# Tracing substitutions in a minibinder against a Sphingomonadaceae DNA repair protein

The starting design is a 63-residue minibinder that lays two helices across a mostly helical face of its target, a DNA repair protein from a Sphingomonadaceae bacterium. All structures and effects on binding described here are computed, and none has been tested experimentally.

Target sequence: MISRTVDISDPTLAGYVRDRIGFCSEERLLVIFCGPANSYLLDEEMGIGGPDTVRLTSASLFRRALTVGAQGILLAHNHPSGVCSPSEADKRATDELAGLADKLQIALLDHLIVTPSKIYSMRAGGHFQ

Starting binder sequence: MKKIKFNKKEKKELEKAAEIAANLIIYFLDRYQKNGDEEDEDAMVQLAAIYKKARRIIKAMDQ

Co-folded model of the target and the binder:
């Protein structure tokens, strides 16, 4: 259960995300939508995943964010391979989403890469600002 | 921000306008991603600002 405030440094959030998608045999994308002061609004698994990839259009993501009134978005996807680091495609997609989010005045809080044992923060890794 | 009072009919009209604005934002976002046109980006950004203001007003009506 996520607390009322979404805090990317909170081990409870890490545990929740890992429990939701960390053990899936296919790539899944979890999106957590946040309101003012990073308040939790809701979360959803989005996109279409396969063993090695998950696909989500920017339009689908931001349509949902606008509909629920989100001011912030936290992204997480798993790597069934167990490799807890971003691919080049992950890096490009994250950079693009961050740019679009900024234009729409929606904060991209982070993009987490999740495995059963580890979580990698793309923000902490320096992949976007 | 000053609260603005509206009747129930006016609230429904504002909600509809906000929905239309959201659809237009996504329309211009999709075009911008395909073509990179500055005019589409400007439209998207302006509509997003308007949409956020409208949603703020709608939320205030619920108090």
């Amino acid at each position: 259960m996520i607390s009322r405030t979404v805090d990317i440094s909170d081990p409870t959030l890490a545990g929740y995300v890992r429990d939701r998608i960390g053990f899936c045999s296919e790539e899944r994308l979890l999106v957590i939508f946040c309101g003012p002061a990073n308040s939790y609004l809701l979360d959803e698994e989005m996109g279409i995943g396969g063993p090695d990839t998950v696909r989500l259009t920017s339009a689908s993501l931001f349509r949902r964010a606008l509909t629920v009134g989100a001011q912030g978005i936290l992204l997480a996807h798993n790597h069934p391979s167990g490799v807890c680091s971003p691919s080049e495609a992950d890096k490009r997609a994250t950079d693009e989403l961050a740019g679009l989010a900024d234009k729409l005045q929606i904060a991209l809080l982070d993009h987490l890469i999740v495995t059963p044992s580890k979580i990698y923060s793309m923000r902490a890794g320096g992949h976007f600002q | 921000m000053k609260k603005i009072k509206f009747n129930k009919k006016e609230k429904k009209e504002l909600e509809k306008a906000a929905e239309i604005a959201a659809n237009l934002i996504i329309y211009f976002l999709d075009r911008y991603q395909k073509n990179g046109d500055e005019e589409d980006e400007d439209a998207m950004v302006q509509l997003a600002a308007i949409y956020k203001k409208a949603r703020r007003i709608i939320k205030a009506m619920d108090q």

On the binder's first helix, Ile25, Ile26 and Leu29 cover a largely nonpolar patch formed by target Ala59, Phe62, Arg63 and Leu66. Binder Asn23 hydrogen-bonds to target Arg63 at one end. At the other, binder Tyr32 rests on target Leu100 and Lys103, while binder Gln33 reaches target Ser58, Glu96 and Leu100.

On the second helix, binder Glu41, Met44, Val45 and Ala48 gather around target Lys103 and Leu104, with a salt bridge from the glutamate to the lysine. Binder Tyr51 and Lys52 hydrogen-bond to the target backbone at Leu66 and Gln105, respectively. Each round alters the best design so far, which we call the incumbent.

## Round 1: isoleucine 26 to phenylalanine

Binder Ile26 sits in the middle of the nonpolar patch, touching target Ala59, Phe62, Arg63 and Leu66. The phenylalanine variant is predicted to bind the target worse, so the starting design stays. The model cannot place this variant reliably, but a plausible reading is that a rigid ring is too large for the space isoleucine fills.

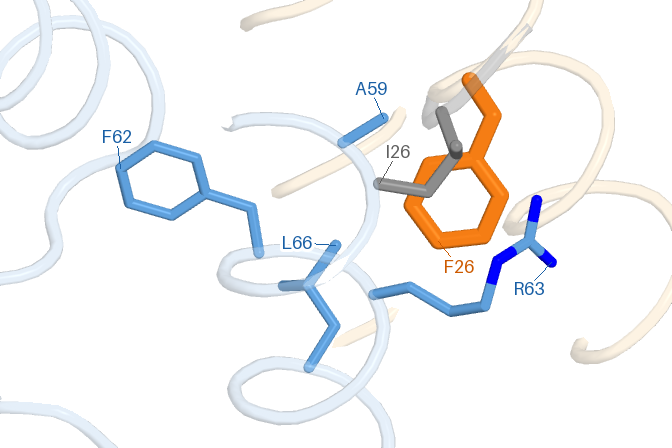
Isoleucine 26 to phenylalanine, with the old side chain in gray, the new one in orange, and target Ala59, Phe62, Arg63 and Leu66 in blue. The close-ups each come from a single predicted structure, whose polar contacts are dashed; the discussion ignores those that don't recur across predictions.

## Round 2: leucine 29 to phenylalanine

One turn along, binder Leu29 lies against target Ala59 and Phe62. With phenylalanine here, modeled binding appears diminished, and leucine is retained. Again there is no dependable pose to inspect. Both residues are hydrophobic, so size or shape is the likelier problem.

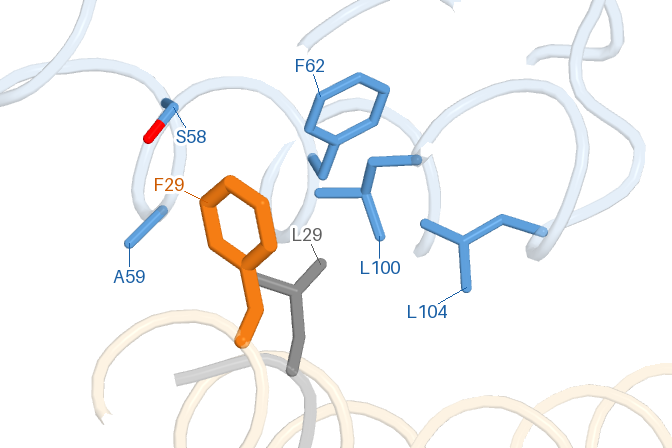
Leucine 29 to phenylalanine, beside target Ser58, Ala59, Phe62, Leu100 and Leu104.

## Round 3: alanine 22 to glutamate and tyrosine 51 to histidine

Binder Ala22 only grazes target Leu66, whereas binder Tyr51 leans on that leucine and hydrogen-bonds to its backbone. The model says the pair greatly strengthens the interface, and both substitutions enter the incumbent.

Binder Glu22 now lies along target Leu66 and Thr67 and hydrogen-bonds to the threonine. Binder His51 still touches the leucine, though without the backbone bond in this structure. Binder Ile26 also loses that leucine, and binder Lys52 loses its bond to target Gln105. Glutamate's reach is an attractive explanation, since its stem can cover nonpolar surface while its tip meets a hydroxyl, but the two substitutions arrive together and neither can be credited alone.

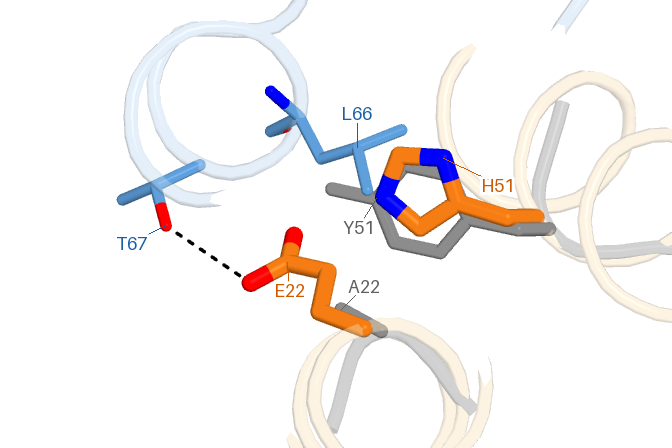
Alanine 22 to glutamate and tyrosine 51 to histidine, with target Leu66 and Thr67.

## Round 4: isoleucine 25 to tyrosine

Binder Ile25 makes a hydrophobic contact with target Leu66. Following the change to tyrosine, the complex shows severely impaired binding in the prediction, and the incumbent stands. No trustworthy arrangement emerges. The long ring may crowd the interface, or its hydroxyl may be buried without a partner.

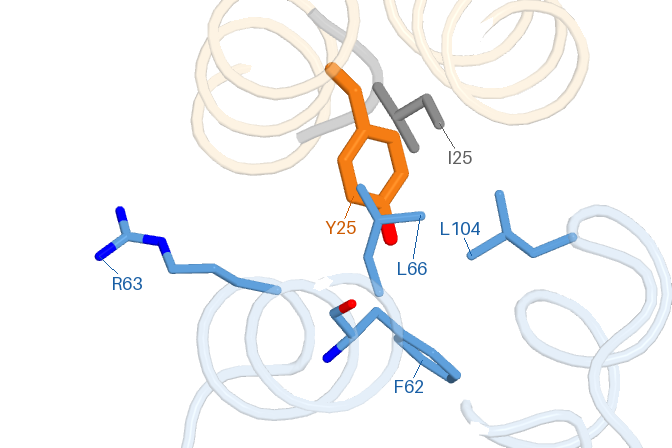
Isoleucine 25 to tyrosine, near target Phe62, Arg63, Leu66 and Leu104.

## Round 5: leucine 29 to isoleucine and glutamine 33 to tyrosine

In the incumbent, binder Leu29 touches target Phe62, and binder Gln33 hydrogen-bonds to target Glu96 while resting on Leu100. The computed call on this pair is strongly unfavorable, and it is dropped. The variant's placement is too uncertain to yield contacts. Branching closer to the backbone at position 29 could spoil the packing, as could a bulky ring at 33, and we cannot tell which matters.

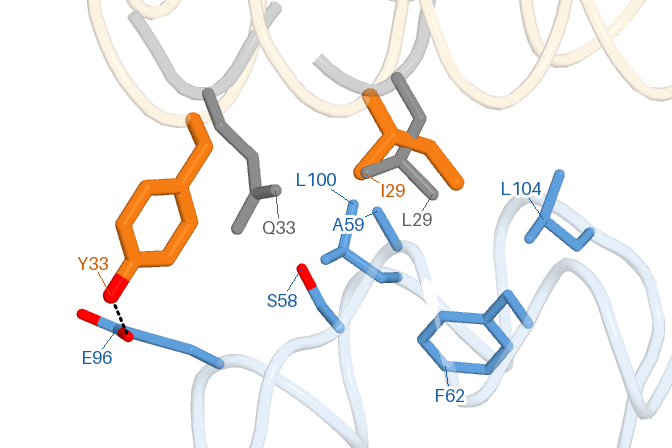
Leucine 29 to isoleucine and glutamine 33 to tyrosine, with target residues including Phe62, Glu96 and Leu100.

## Round 6: asparagine 23 to glutamine and isoleucine 25 to aspartate

Binder Asn23 hydrogen-bonds to target Arg63, and binder Ile25 covers target Leu66. The double variant is expected to bind far worse and is discarded. The model settles on no convincing pose. Putting a charge against leucine is the natural suspect, and would fit the tyrosine result if position 25 needs an aliphatic side chain, but the longer amide at 23 may contribute.

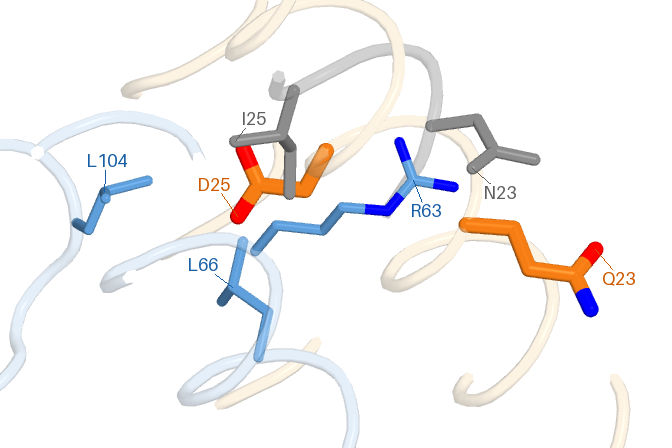
Asparagine 23 to glutamine and isoleucine 25 to aspartate, with target Arg63, Leu66 and Leu104.

## Round 7: asparagine 23 to aspartate

This substitution keeps the shape of binder Asn23, the partner of target Arg63, and adds a negative charge. In its presence, predicted binding appears essentially unaffected, so asparagine stays. The hydrogen bond becomes a salt bridge. Perhaps the added attraction only repays the cost of stripping water from the charges.

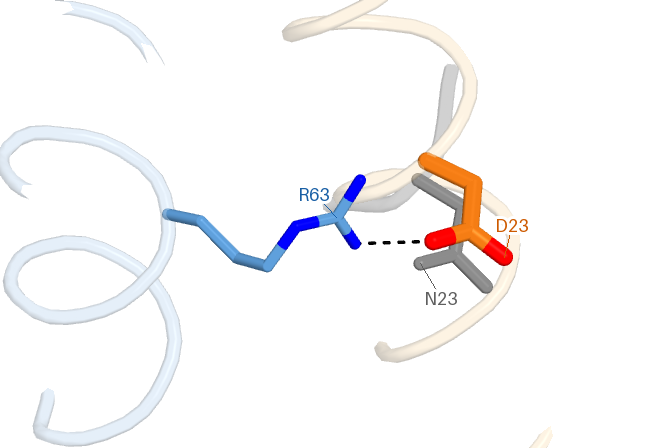
Asparagine 23 to aspartate, with target Arg63.

## Round 8: arginine 55 to tryptophan

The binder's Arg55, on its second helix, makes only glancing contact with target Leu66 and Thr67. According to the model, tryptophan strengthens the interface, and this variant becomes the incumbent.

The indole lies over target Thr67, Val68 and Gly69, where a helix runs into a loop. A broad, flat ring probably covers this surface better than a flexible, charged chain. Some benefit may be indirect, because binder Glu22 now also touches target Arg63 and forms a salt bridge with it.

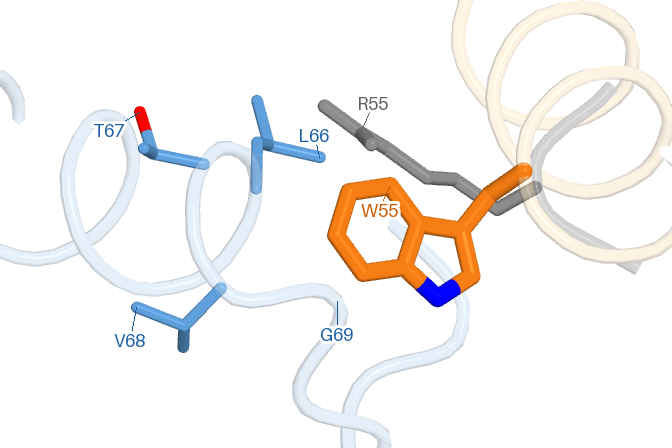
Arginine 55 to tryptophan, with target Leu66, Thr67, Val68 and Gly69.

## Round 9: lysine 59 to arginine

A turn farther on, binder Lys59 has no lasting contact with the target. Following substitution with arginine, the modeled complex shows improved binding, and the change is carried forward.

Binder Arg59 rests against target Pro36 and hydrogen-bonds to the backbone of Gly69. Its planar guanidinium can offer both a packing surface and several hydrogen-bond donors, which likely suits these loops. Binder Ile26 also regains target Leu66, and binder Trp55 picks up a bond to that leucine's backbone.

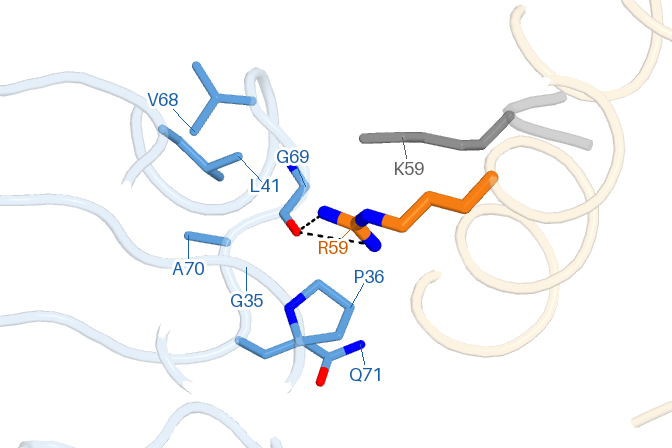
Lysine 59 to arginine, among target residues including Gly35, Pro36, Gly69 and Gln71.

## Round 10: glutamate 22 to tryptophan

Binder Glu22 by now touches target Arg63, Leu66 and Thr67, with a salt bridge to the arginine and a hydrogen bond to the threonine. For tryptophan, the predicted verdict is strongly unfavorable, so glutamate remains.

The ring finds target Ala59, Phe62, Arg63 and Leu66, but the binder shifts. Binder Asn23 loses its hydrogen bond, and binder Ile25 and Ile26 come away from target Leu66 and Phe62, respectively. New contacts form elsewhere, including binder Ala48 with target Leu66, yet they apparently cannot replace the original packing and glutamate's polar bonds.

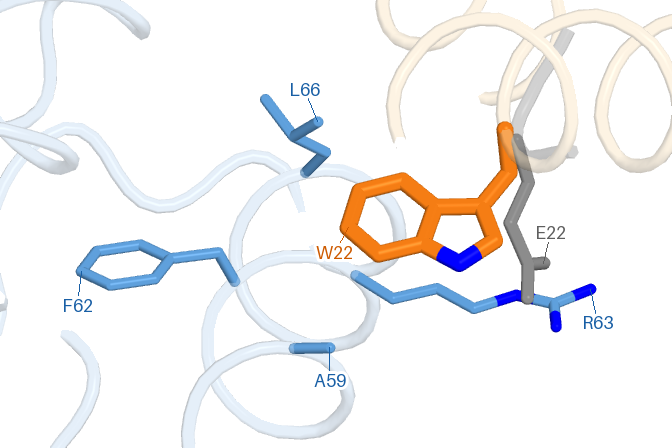
Glutamate 22 to tryptophan, with the old binder laid onto the new pose beside target Ala59, Phe62, Arg63 and Leu66.

## Round 11: lysine 5 to asparagine

Binder Lys5 lies in a loop and has no regular target partner. The asparagine variant is predicted to bind about equally and is not adopted. Asparagine finds no partner either. Binder Gln33 trades a contact with the target's Arg55 for a hydrogen bond to its Ser58, with no evident benefit.

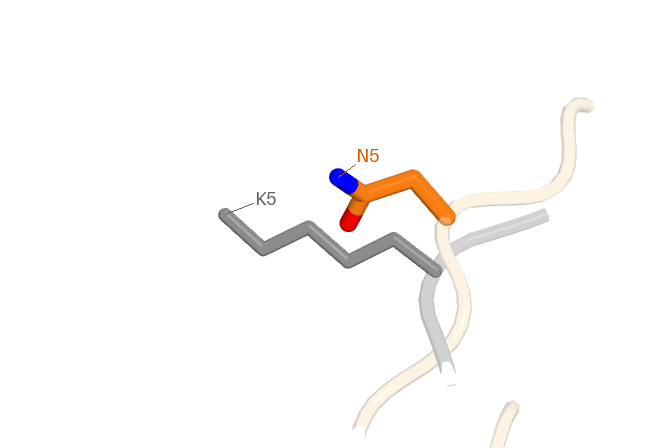
Lysine 5 to asparagine, with no target residue close enough to draw.

## Round 12: aspartate 30 to glutamate and methionine 61 to serine

Neither Asp30 on the binder's first helix nor Met61 on its second engages the target consistently. With both replaced, computed binding appears much the same, and the incumbent holds. The longer Glu30 reaches target Ala59, while Ser61 stays unengaged. Binder Leu29 gains target Ala59 but loses Leu100, and binder Gln33 makes the same trade as before, so these small changes may cancel.

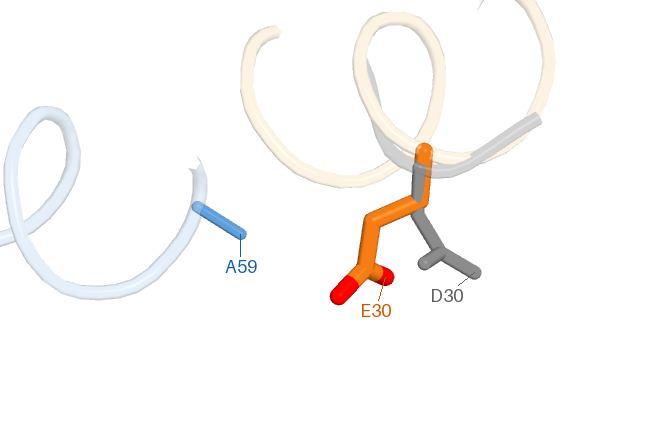
Aspartate 30 to glutamate, with target Ala59.

## Round 13: isoleucine 58 to leucine and methionine 61 to serine

Binder Ile58 and Met61 sit near the end of the second helix without a steady hold on the target. The model says this pair leaves the interface about as strong as before, and neither is kept. The replacements make no lasting target contact, which probably explains the indifference.

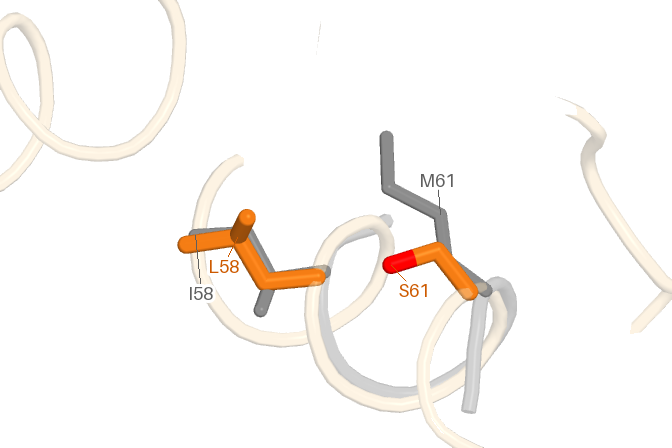
Isoleucine 58 to leucine and methionine 61 to serine, with no target residue near enough to show.

## Round 14: glutamate 19 to valine

Binder Glu19, on the first helix, has no persistent target contact. After the change to valine, the complex shows roughly unchanged predicted binding, and glutamate stays. Valine is likewise unengaged, so its hydrophobic surface presumably has nothing on the target to cover.

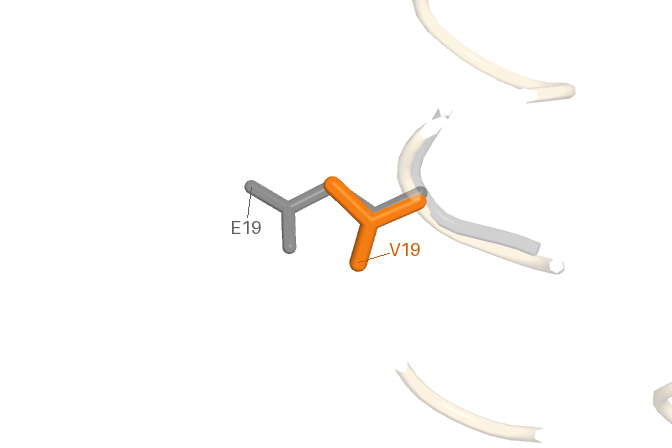
Glutamate 19 to valine, with no target residue within drawing distance.

## Round 15: alanine 49 to glutamate

Binder Ala49, on the second helix, just brushes target Gln105. The computed call on glutamate is neutral, leaving the incumbent in place. The new side chain does hydrogen-bond to that glutamine, but a bond at the rim may be worth little more than the bonds to water it replaces.

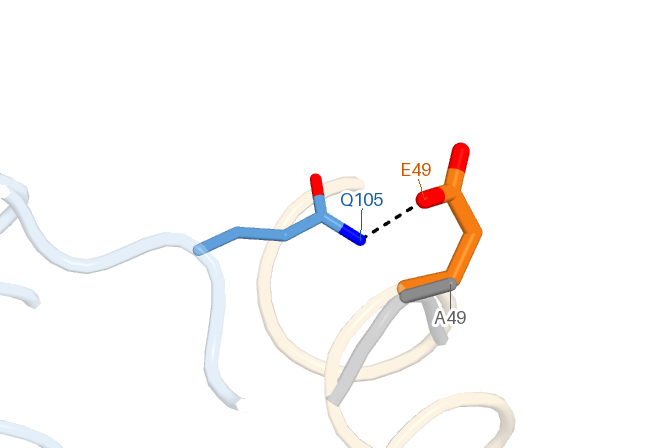
Alanine 49 to glutamate, with target Gln105.

## Round 16: glutamine 33 to glutamate

Binder Gln33 currently touches target Arg55 and hydrogen-bonds to target Glu96. The glutamate variant is expected to bind about as well and is not taken up. It bonds instead to target Ser58 and rests on Leu100. A carboxylate cannot donate a hydrogen bond as the amide does, but the alternative partners seem to compensate.

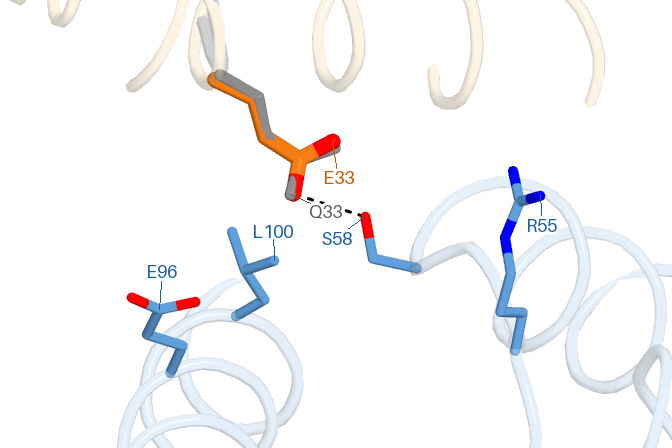
Glutamine 33 to glutamate, with target Arg55, Ser58, Glu96 and Leu100.

## Round 17: aspartate 62 to glutamate

Binder Asp62, next to the C terminus, has no stable target partner. In the presence of glutamate, modeled binding appears unaffected, and aspartate is retained. The charge is conserved and the extra methylene brings no contact of its own, consistent with a position outside the interface.

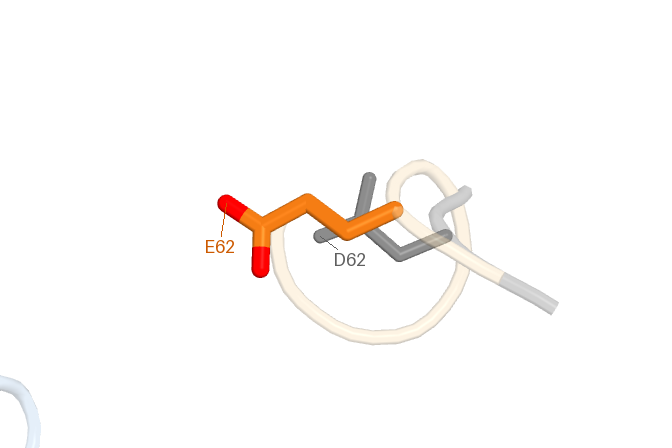
Aspartate 62 to glutamate, with no target residue close enough to appear.

## Round 18: lysine 34 to glutamate

Binder Lys34, on the first helix, only skims target Arg55. The model says reversing its charge leaves binding essentially intact, and the incumbent stands. One might expect attraction to the arginine, but glutamate forms no steady contact, and binder Gln33 loses its own with that residue. Opposite charges nearby are apparently not enough.

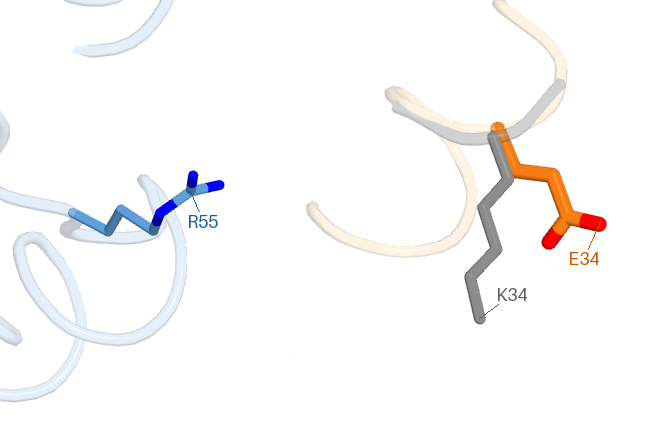
Lysine 34 to glutamate, with target Arg55.

## Round 19: tryptophan 55 to asparagine and arginine 59 to methionine

Binder Trp55 covers target Val68 and Gly69, and binder Arg59 touches target Pro36; they hydrogen-bond to the target backbone at Leu66 and Gly69, respectively. Following both substitutions, the complex shows impaired predicted binding, and the pair is rejected.

Binder Asn55 scarcely reaches target Leu66 and Gly69, and Met59 holds nothing steadily. Binder Ile26 and Leu29 also lose target Leu66 and Leu100, respectively. The two effects cannot be separated, but the loss agrees with the individual gains in rounds 8 and 9.

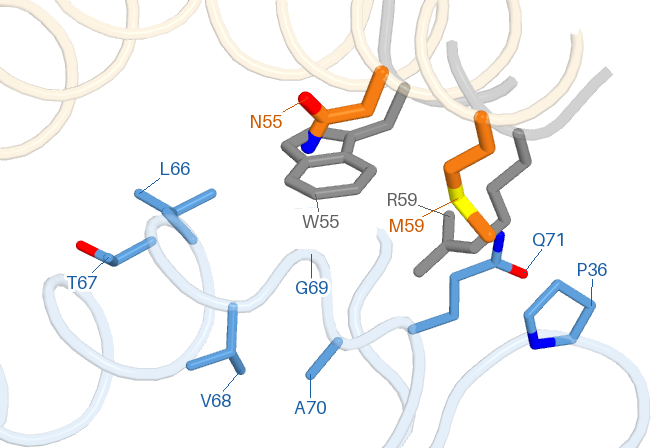
Tryptophan 55 to asparagine and arginine 59 to methionine, with target residues including Pro36, Leu66, Val68 and Gly69.

## The final design

The best design is the incumbent from round 9, predicted to bind far better than the start. It carries alanine 22 to glutamate, tyrosine 51 to histidine, arginine 55 to tryptophan and lysine 59 to arginine. Its interface is modeled with confidence, and here binder His51 does hydrogen-bond to the backbone of target Leu66.

Final binder sequence: MKKIKFNKKEKKELEKAAEIAENLIIYFLDRYQKNGDEEDEDAMVQLAAIHKKAWRIIRAMDQ

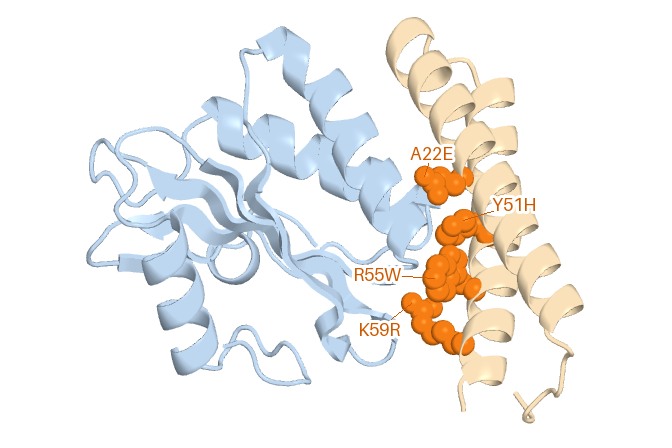
The final complex, with the target in pale blue, the binder in pale orange, and side chains that differ from the start as orange spheres.

## What this target wants from a binder

The predictions favor an aliphatic center, with binder Ile25, Ile26 and Leu29 over the patch around target Phe62 and Leu66. Beside it, they favor glutamate at binder position 22, meeting target Arg63 and Thr67, together with histidine at 51, although that gain is seen only for the pair. Tryptophan at 55 and arginine at 59 each help, apparently by combining packing with hydrogen bonds to the target backbone. Binder Tyr32, Glu41, Met44, Val45 and Ala48 cover the region around target Lys103 and Leu104, but are never varied, so their preferences are unknown.

Binder position 23 accepts asparagine or aspartate, and 33 glutamine or glutamate, while extra rim contacts and changes away from the interface bring little. The models argue against aromatic rings at binder positions 22, 25, 26 and 29, against giving up Trp55 and Arg59 together, and, less certainly, against a charge at 25.